Student: The target is ribosomal silencing factor RsfS: MSNCQENIPSMNLEPSPSASNSHDLKIKTANKDVQACLKVVHEALTDVKAKDILELDVSTISNVADAIVIASGTSTRHVKALADNVADEARKAGFRPIGVEGERDAEWILIDLGFVVVHVMLPTARKFYDLESLWRAPESVA

The starting binder is: SEEEEIKKTAKIILKPFKEALKLLIIADKVVSNSDLPEDVKKELLKIIADQLKIKIDEMQSIIDANPKYKKYFGIFKYLFEKQERVVEEAIESR

Predicted complex (target, then binder):
Amino acid sequence: MSNCQENIPSMNLEPSPSASNSHDLKIKTANKDVQACLKVVHEALTDVKAKDILELDVSTISNVADAIVIASGTSTRHVKALADNVADEARKAGFRPIGVEGERDAEWILIDLGFVVVHVMLPTARKFYDLESLWRAPESVA
Amino acid sequence: SEEEEIKKTAKIILKPFKEALKLLIIADKVVSNSDLPEDVKKELLKIIADQLKIKIDEMQSIIDANPKYKKYFGIFKYLFEKQERVVEEAIESR
């Protein structure tokens, strides 16, 4: 059996100028997906009675996510239930979590959905760590 | 008590991580700023990366001595590594 190793050169011997620069290629084709994911997350949080849901659009100031969602649970058991429901509902909607941290103690659980990162926290943890000030503009909506 | 001492030490660990997160946010703003010369962006990002490495090494040393702090470290380490990858790609693509 002769194996023509797939070393068939798909070579670009000369770098050709890109038909579009990398700036144009950053057009986010997942904008509809981001909004759909945010809806799923918000409903999952609301269904389990999350407190103080805050949604931060960071797409123009962050290259790691398009949105950050922060919500509070009233106890570690409630934080866990919120995080579980977010992960379950996101998975059902096709937004498989790519990272989950903090489940053991449930004072603060992070669920990374890619374009959306969700933080579910006790109010004391939320105030102490003050994650919101990292991305929040000085002026909020009037 | 042992629990109070653990909480005090956890706060010490978290301060450099909160500072590191602020540096990563600044790095994102530097990357996105079209008005900065590319050489200036590259230098600022290298300085930020060096400072982040120092703070992560400090916290790693504390965690190695006190495994009970791993819960606080995991979330911040996840966020740090996610943003660091983007910063490194931005330096590389520029």

Tutor: Every structure and outcome here reflects a computed prediction of the interface, not a laboratory measurement.

Student: Is p.Ile75Tyr an upgrade over the starting binder, our baseline?

Tutor: No, it's a predicted downgrade. Ile75, in the binder's third helix, rests against target Glu101, Gly102 and Trp108. With tyrosine, no reliable bound arrangement emerges. Its long, polar-tipped ring may not fit where a compact hydrophobic side chain sits.

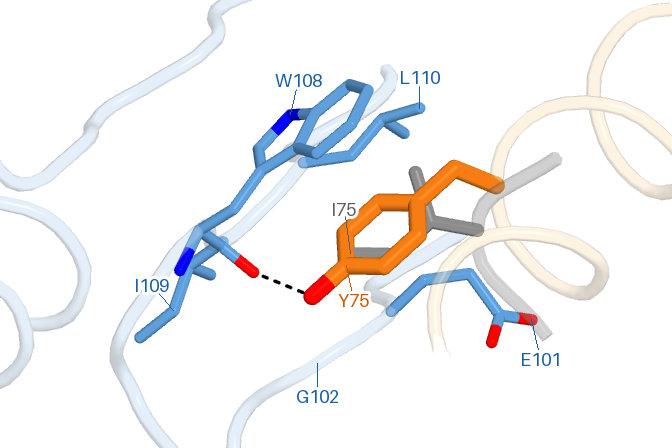
The p.Ile75Tyr swap, old side chain in gray and new in orange, with target Glu101, Gly102, Trp108, Ile109 and Leu110 in blue. Here and below, any dashes link polar atoms that lie close in one sampled model; some don't hold up in repeat predictions, and the text doesn't count them.

Student: Assess whether p.Tyr69Phe damages binding.

Tutor: It doesn't; predicted binding improves, and this variant becomes the baseline. Neither ring at this third-helix position steadily touches the target, but binder Lys71 and Tyr72 gain contacts with target Glu107 and Trp108, respectively. Removing the hydroxyl may help the helix settle, an indirect effect.

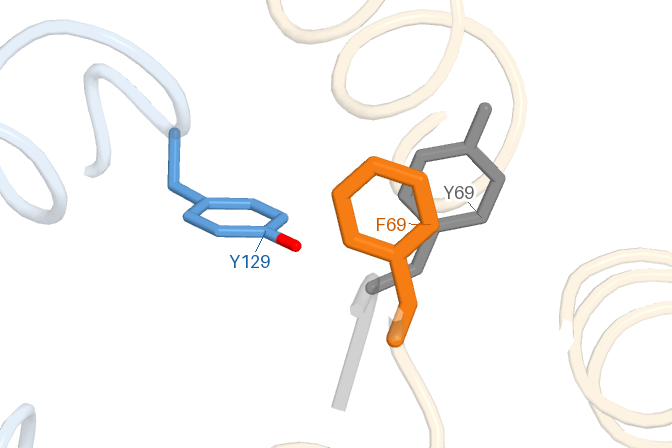
The p.Tyr69Phe swap near target Tyr129, with the old binder superimposed on the new pose.

Student: Is p.Ile75Leu a neutral change?

Tutor: No, it's predicted to be detrimental. Leucine keeps isoleucine's contacts with target Glu101, Gly102, Trp108 and Leu110, but the binder shifts. Its Lys18 gains a hydrogen bond to the target's Tyr129 backbone, while the new Lys71 and Tyr72 contacts disappear. Since tyrosine also fares worse, isoleucine's particular shape seems to matter.

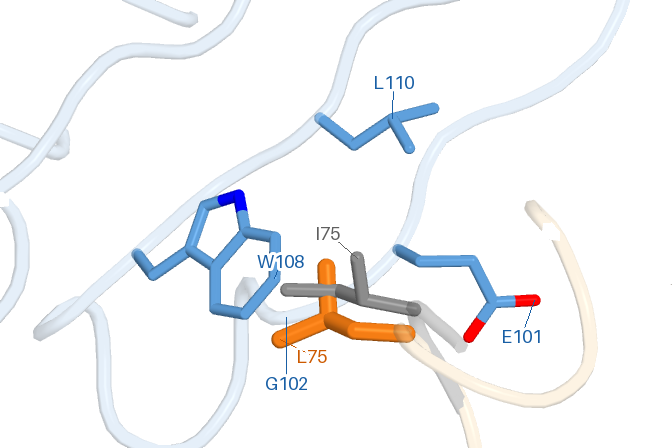
The p.Ile75Leu swap with target Glu101, Gly102, Trp108 and Leu110.

Student: Verdict on p.Tyr78Phe?

Tutor: Severely detrimental, by prediction. Tyr78, on the third helix, lies across the target's strand residues Gly99, Glu101, Leu110 and Asp112, and hydrogen-bonds to Asp112. Phenylalanine lacks only the hydroxyl, yet leaves the binder without a dependable placement, suggesting that this bond is an anchor.

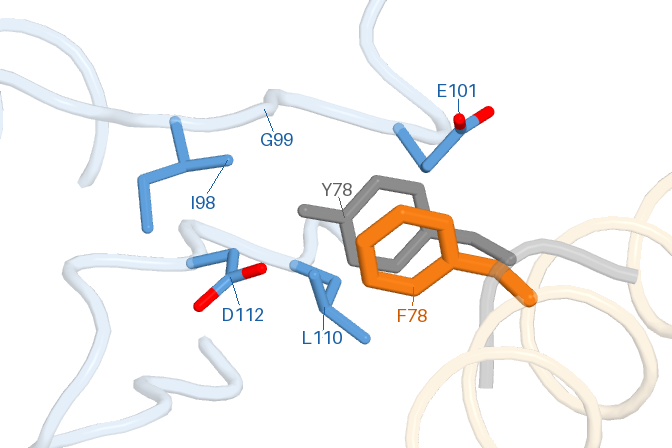
The p.Tyr78Phe swap with target Ile98, Gly99, Glu101, Leu110 and Asp112.

Student: Is p.Lys22Asp an upgrade?

Tutor: No, it's a predicted sideways move, so the baseline stays. This first-helix position makes no steady target contact with either charge, which may explain the tolerance. The binder shifts and its Lys71 leaves target Asp105, at no evident cost.

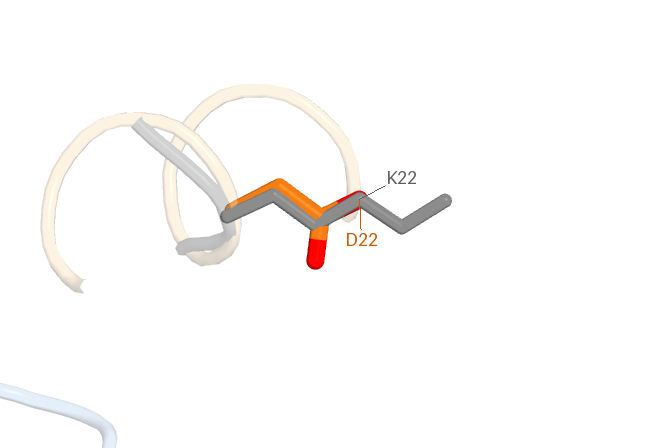
The p.Lys22Asp swap, with the old binder superimposed on the new pose.

Student: Does combining p.Asp39Glu, p.Glu81Lys and p.Glu88Lys damage binding?

Tutor: It does; predicted binding suffers. Position 39 in the second helix and positions 81 and 88 in the third have no lasting target contact before or after. The contacts don't explain the decline, and no single swap can be blamed.

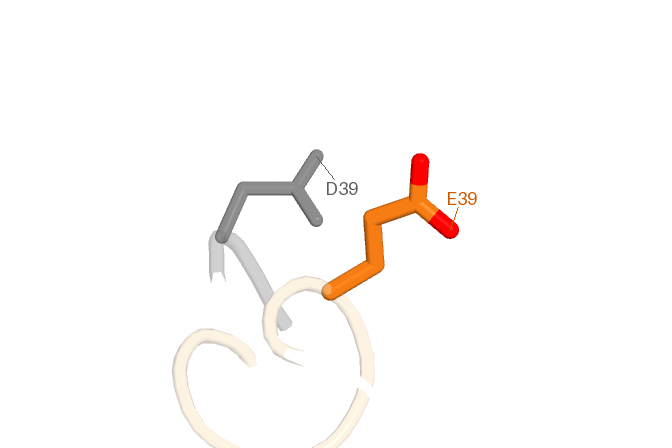
The p.Asp39Glu swap, with the old binder superimposed on the new pose.

Student: Is p.Tyr78Ile neutral?

Tutor: No, predicted binding is much worse, with no trustworthy pose. Isoleucine offers neither a flat ring to cover the target's strands nor a hydroxyl for its Asp112. As with phenylalanine, hydrophobicity alone seems insufficient here.

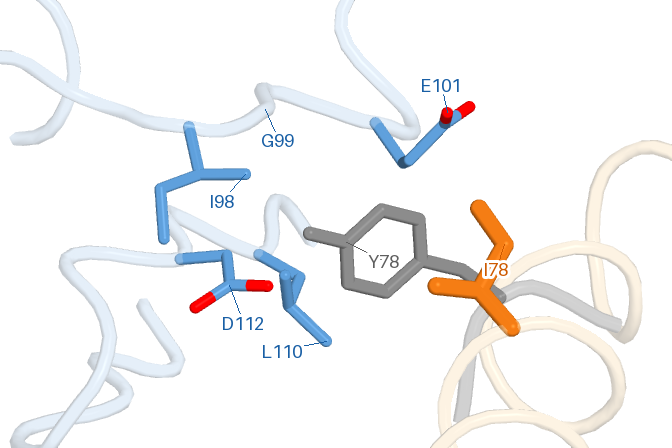
The p.Tyr78Ile swap with target Ile98, Gly99, Glu101, Leu110 and Asp112.

Student: Verdict on p.Ala10Gly with p.Ile13Val and p.Phe76Leu?

Tutor: Detrimental, as modelled. In the first helix, Ala10 sits against target Phe128, which glycine only grazes, while position 13 has no steady contact either way. In the third, Phe76 spans target Trp108 and Tyr129, but leucine reaches only Trp108. Thinner packing against these aromatics, or glycine loosening the helix, could be responsible; the effects can't be separated.

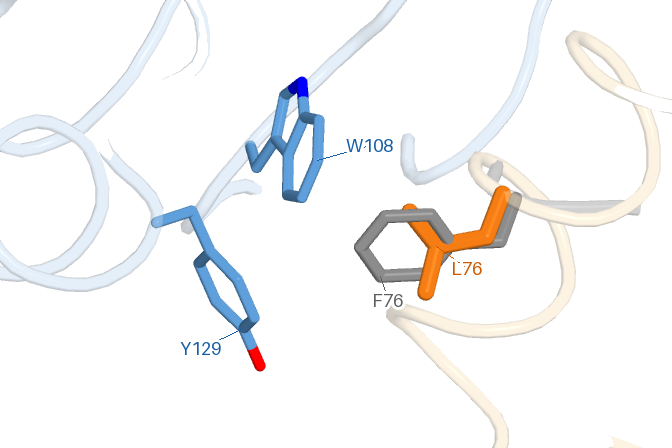
The p.Phe76Leu swap with target Trp108 and Tyr129.

Student: Are p.Ile25Tyr, p.Tyr78Phe and p.Lys82Leu together an upgrade?

Tutor: No, they're a steep predicted downgrade, with no convincing pose. First-helix Ile25 has no steady contact in this baseline. Third-helix Lys82 lies against target Val64 and forms a salt bridge with Asp112, so the variant removes both that bridge and Tyr78's hydrogen bond. Still, p.Tyr78Phe is severe alone, leaving the other swaps' share unknown.

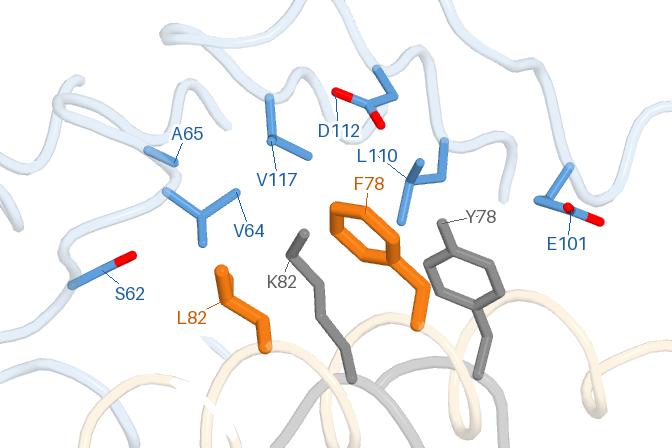
The p.Tyr78Phe and p.Lys82Leu swaps with target Ser62, Val64, Ala65, Glu101, Leu110, Asp112 and Val117.

Student: Assess whether p.Leu14Phe harms binding.

Tutor: It does; binding is expected to weaken. Leu14, in the first helix, just brushes target Tyr129, whereas phenylalanine packs against it. That added contact doesn't explain the loss, though the larger ring might crowd its neighbours.

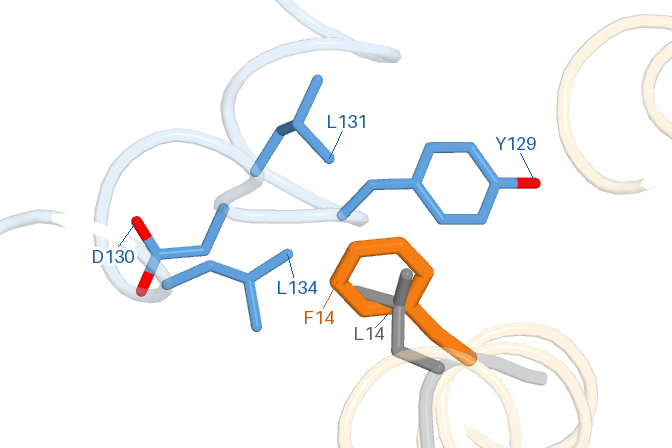
The p.Leu14Phe swap with target Tyr129, Asp130, Leu131 and Leu134.

Student: Is p.Glu3Trp neutral for binding?

Tutor: No, it's computed to be detrimental. Neither residue holds a target contact from this spot at the start of the first helix, so contacts offer no explanation. In general, glutamate stabilizes a helix's beginning, while an unpartnered tryptophan exposes hydrophobic surface.

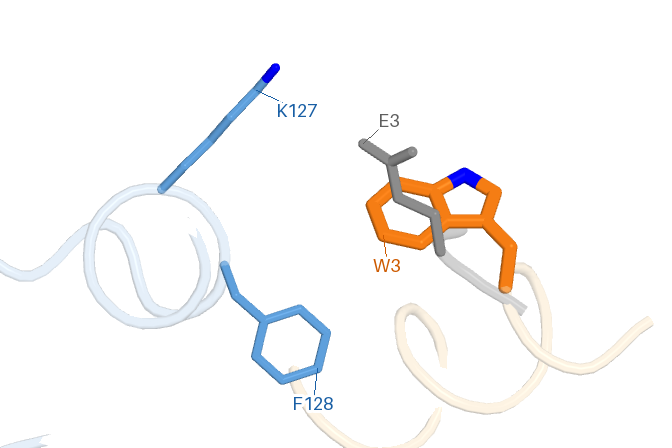
The p.Glu3Trp swap with target Lys127 and Phe128.

Student: Verdict on p.Lys82Phe?

Tutor: Strongly detrimental in the prediction, which finds no reliable pose. Lysine can lay its hydrocarbon stem against target Val64 and offer its charged tip to Asp112. A rigid, uncharged ring cannot do both, so the lost salt bridge and added bulk are plausible causes.

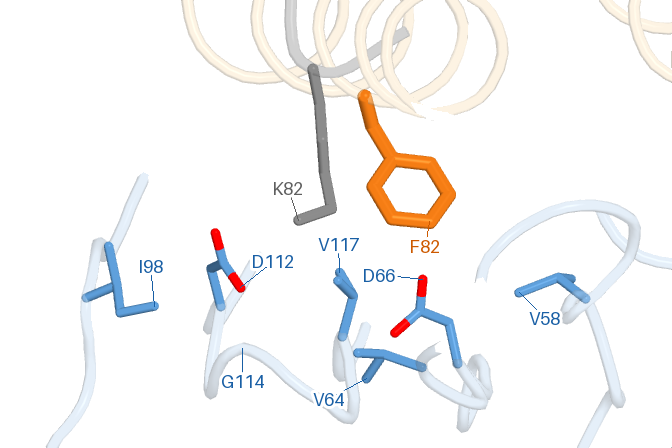
The p.Lys82Phe swap with target Val58, Val64, Asp66, Ile98, Asp112, Gly114 and Val117.

Student: Is p.Glu89Arg an upgrade?

Tutor: No, it's a modelled downgrade. This position, late in the third helix, has no consistent target contact with either side chain, so the interface gives no clear reason for the charge reversal's cost.

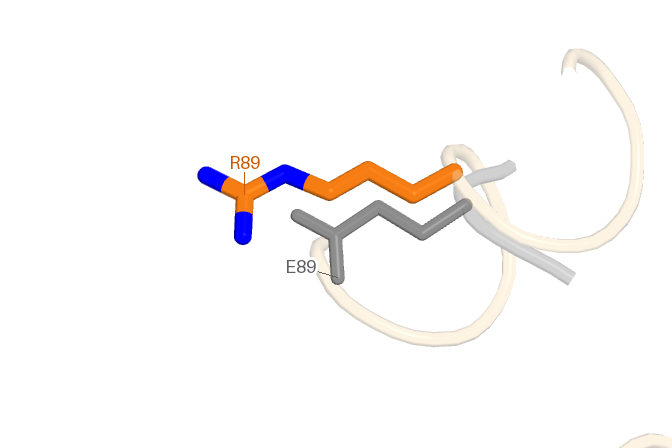
The p.Glu89Arg swap, with the old binder superimposed on the new pose.

Student: Do p.Glu3Met, p.Leu14Tyr and p.Tyr78Glu together damage binding?

Tutor: They do; predicted binding suffers greatly, and the binder's placement becomes uncertain. Glu3 has no steady contact to lose, and Leu14 only skims target Tyr129. Glutamate at 78 would replace the hydrogen-bonding ring with a negative charge near target Glu101 and Asp112. Repulsion is plausible, although this variant doesn't isolate it.

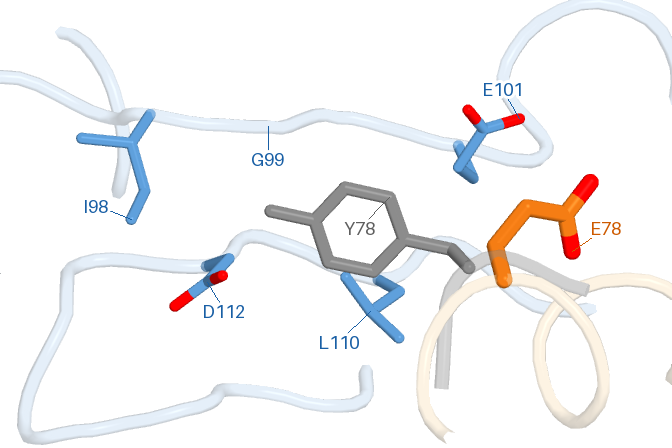
The p.Tyr78Glu swap with target Ile98, Gly99, Glu101, Leu110 and Asp112, the variant superimposed on the earlier design's pose.

Student: Is p.Phe17Leu a neutral change?

Tutor: Yes, about neutral by prediction, and it isn't carried forward. First-helix Phe17 has no steady target contact, while leucine meets target Leu134, and binder Ile13 and Phe69 now touch target Tyr129. Extra hydrophobic contacts don't automatically make a better design.

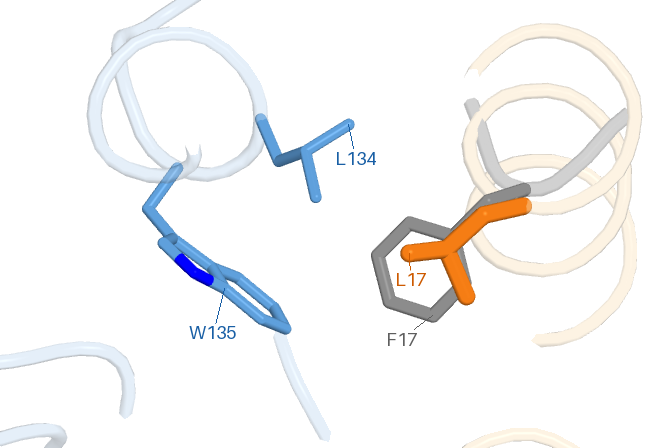
The p.Phe17Leu swap with target Leu134 and Trp135.

Student: Verdict on p.Leu21Phe, p.Asp28Asn and p.Tyr78Phe together?

Tutor: Highly detrimental, as computed, with no credible pose. In the baseline's first helix, Leu21 nestles against target Leu134 and Asp28 lightly touches target Asn63. Losing the Tyr78 hydroxyl could account for the whole result, so we learn little about the other swaps.

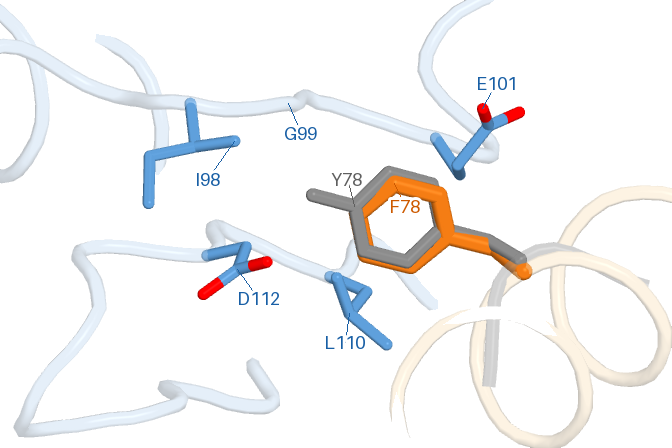
The p.Tyr78Phe swap with target Ile98, Gly99, Glu101, Leu110 and Asp112.

Student: Is the combination of p.Met59Leu, p.Ile62Leu and p.Lys70Ala an upgrade?

Tutor: Yes, it's a large predicted upgrade and the new baseline. Binder positions 59 and 62 in the second helix and 70 in the third make no steady target contact before or after. Yet the pose shifts, and first-helix Lys18 gains hydrogen bonds to target Ser133 and the backbones of Tyr129 and Asp130. Binder Tyr72 lets go of target Glu107 and Trp108, and Lys71 stops packing against Glu107. Leucine and alanine favor helices and may adjust the binder's own packing, but no swap can be credited individually.

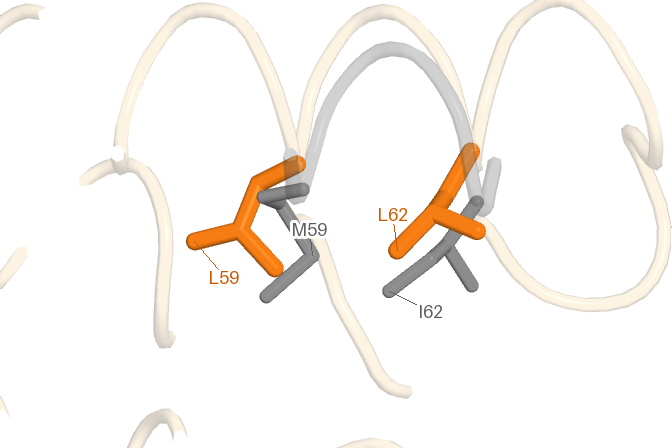
The p.Met59Leu and p.Ile62Leu swaps, with the old binder superimposed on the new pose.

Student: Assess whether p.Asp28Gln with p.Leu79Val and p.Glu89Ile damages binding.

Tutor: It does; predicted binding falls sharply. Asp28 hydrogen-bonds to Asn63 in a target loop, whereas glutamine leans on target Thr60 instead. In the third helix, valine at 79 trades leucine's contact with target Leu110 for Trp108 and Trp135, and position 89 stays out of contact. The binder shifts, and its Leu14, Lys22 and Ile25 lose their holds on target Tyr129, Ser133 and Ser62, respectively. Together, the swaps appear to unseat the first helix.

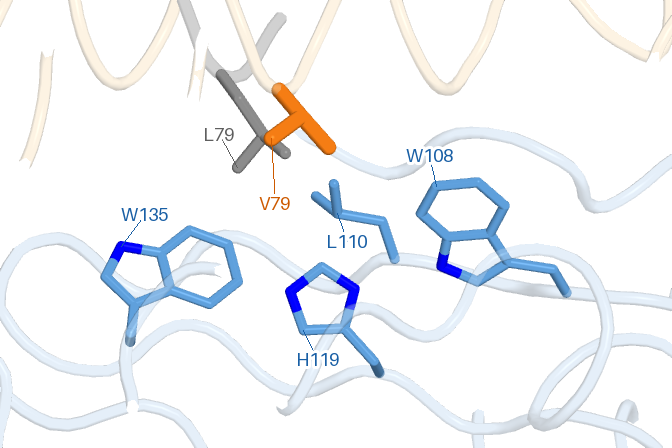
The p.Leu79Val swap with target Trp108, Leu110, His119 and Trp135.

Student: Are p.Lys11Arg, p.Ile26Gln and p.Leu79Glu together neutral?

Tutor: No, they're predicted to be detrimental. In the first helix, arginine preserves Lys11's packing on target Phe128, while glutamine loses Ile26's faint touch on target Ile61. Glutamate at 79 still meets target Leu110 and adds a hydrogen bond to His119. Burying a charge in hydrophobic surroundings may cost more than that bond repays, though the other swaps could contribute.

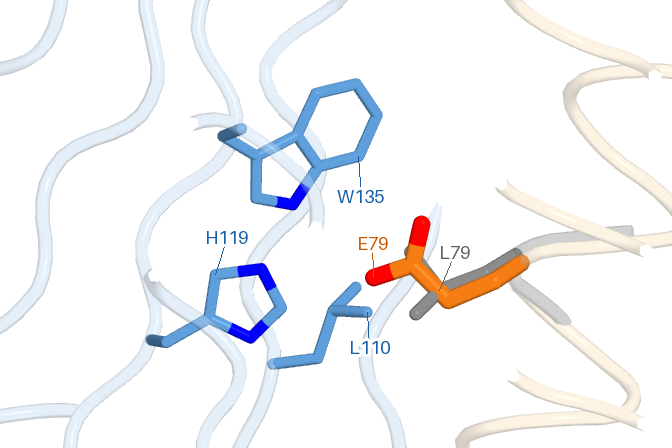
The p.Leu79Glu swap with target Leu110, His119 and Trp135.

Student: Which design is best overall?

Tutor: The one carrying p.Met59Leu, p.Ile62Leu, p.Tyr69Phe and p.Lys70Ala. It has a confidently modelled interface and is predicted to bind far better than the start. Its sequence is: SEEEEIKKTAKIILKPFKEALKLLIIADKVVSNSDLPEDVKKELLKIIADQLKIKIDELQSLIDANPKFAKYFGIFKYLFEKQERVVEEAIESR

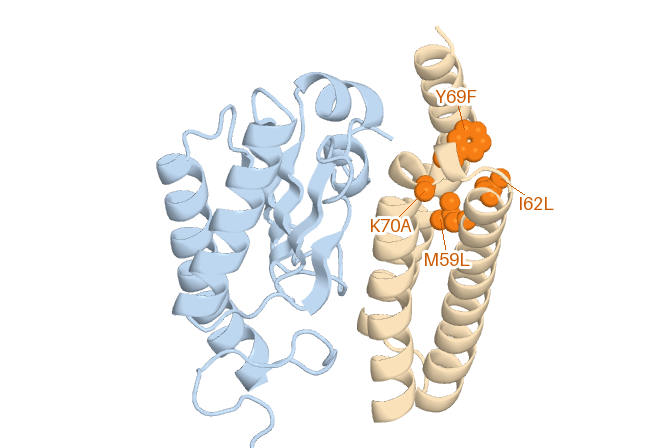
The final complex, target in pale blue and binder in pale orange, with side chains that differ from the start as orange spheres.

Student: What does this target want from a binder?

Tutor: The predictions favor a third helix that presents both tyrosine at 78 and lysine at 82 to target Asp112, pairing side-chain packing with a hydrogen bond and a salt bridge. Isoleucine suits 75, against target Trp108 and Leu110. With less direct evidence, they favor phenylalanine at 76, reaching target Trp108 and Tyr129, and leucine at 79.

On the first helix, the best design places Leu14 against target Tyr129, Leu21 against Leu134 and Ile25 against Trp135. Binder Lys18 supplies hydrogen bonds around target Ser133, while polar Asp28, Lys29 and Ser32 engage target Asn63.

The predictions argue against removing the Tyr78 hydroxyl, replacing Lys82 with a hydrophobic residue, or putting aromatic rings at 14 or 75. Reversing charges away from the interface brings no predicted gain either. They favor keeping the contact residues and refining the helices that hold them, since every retained swap lies at a position without steady target contact.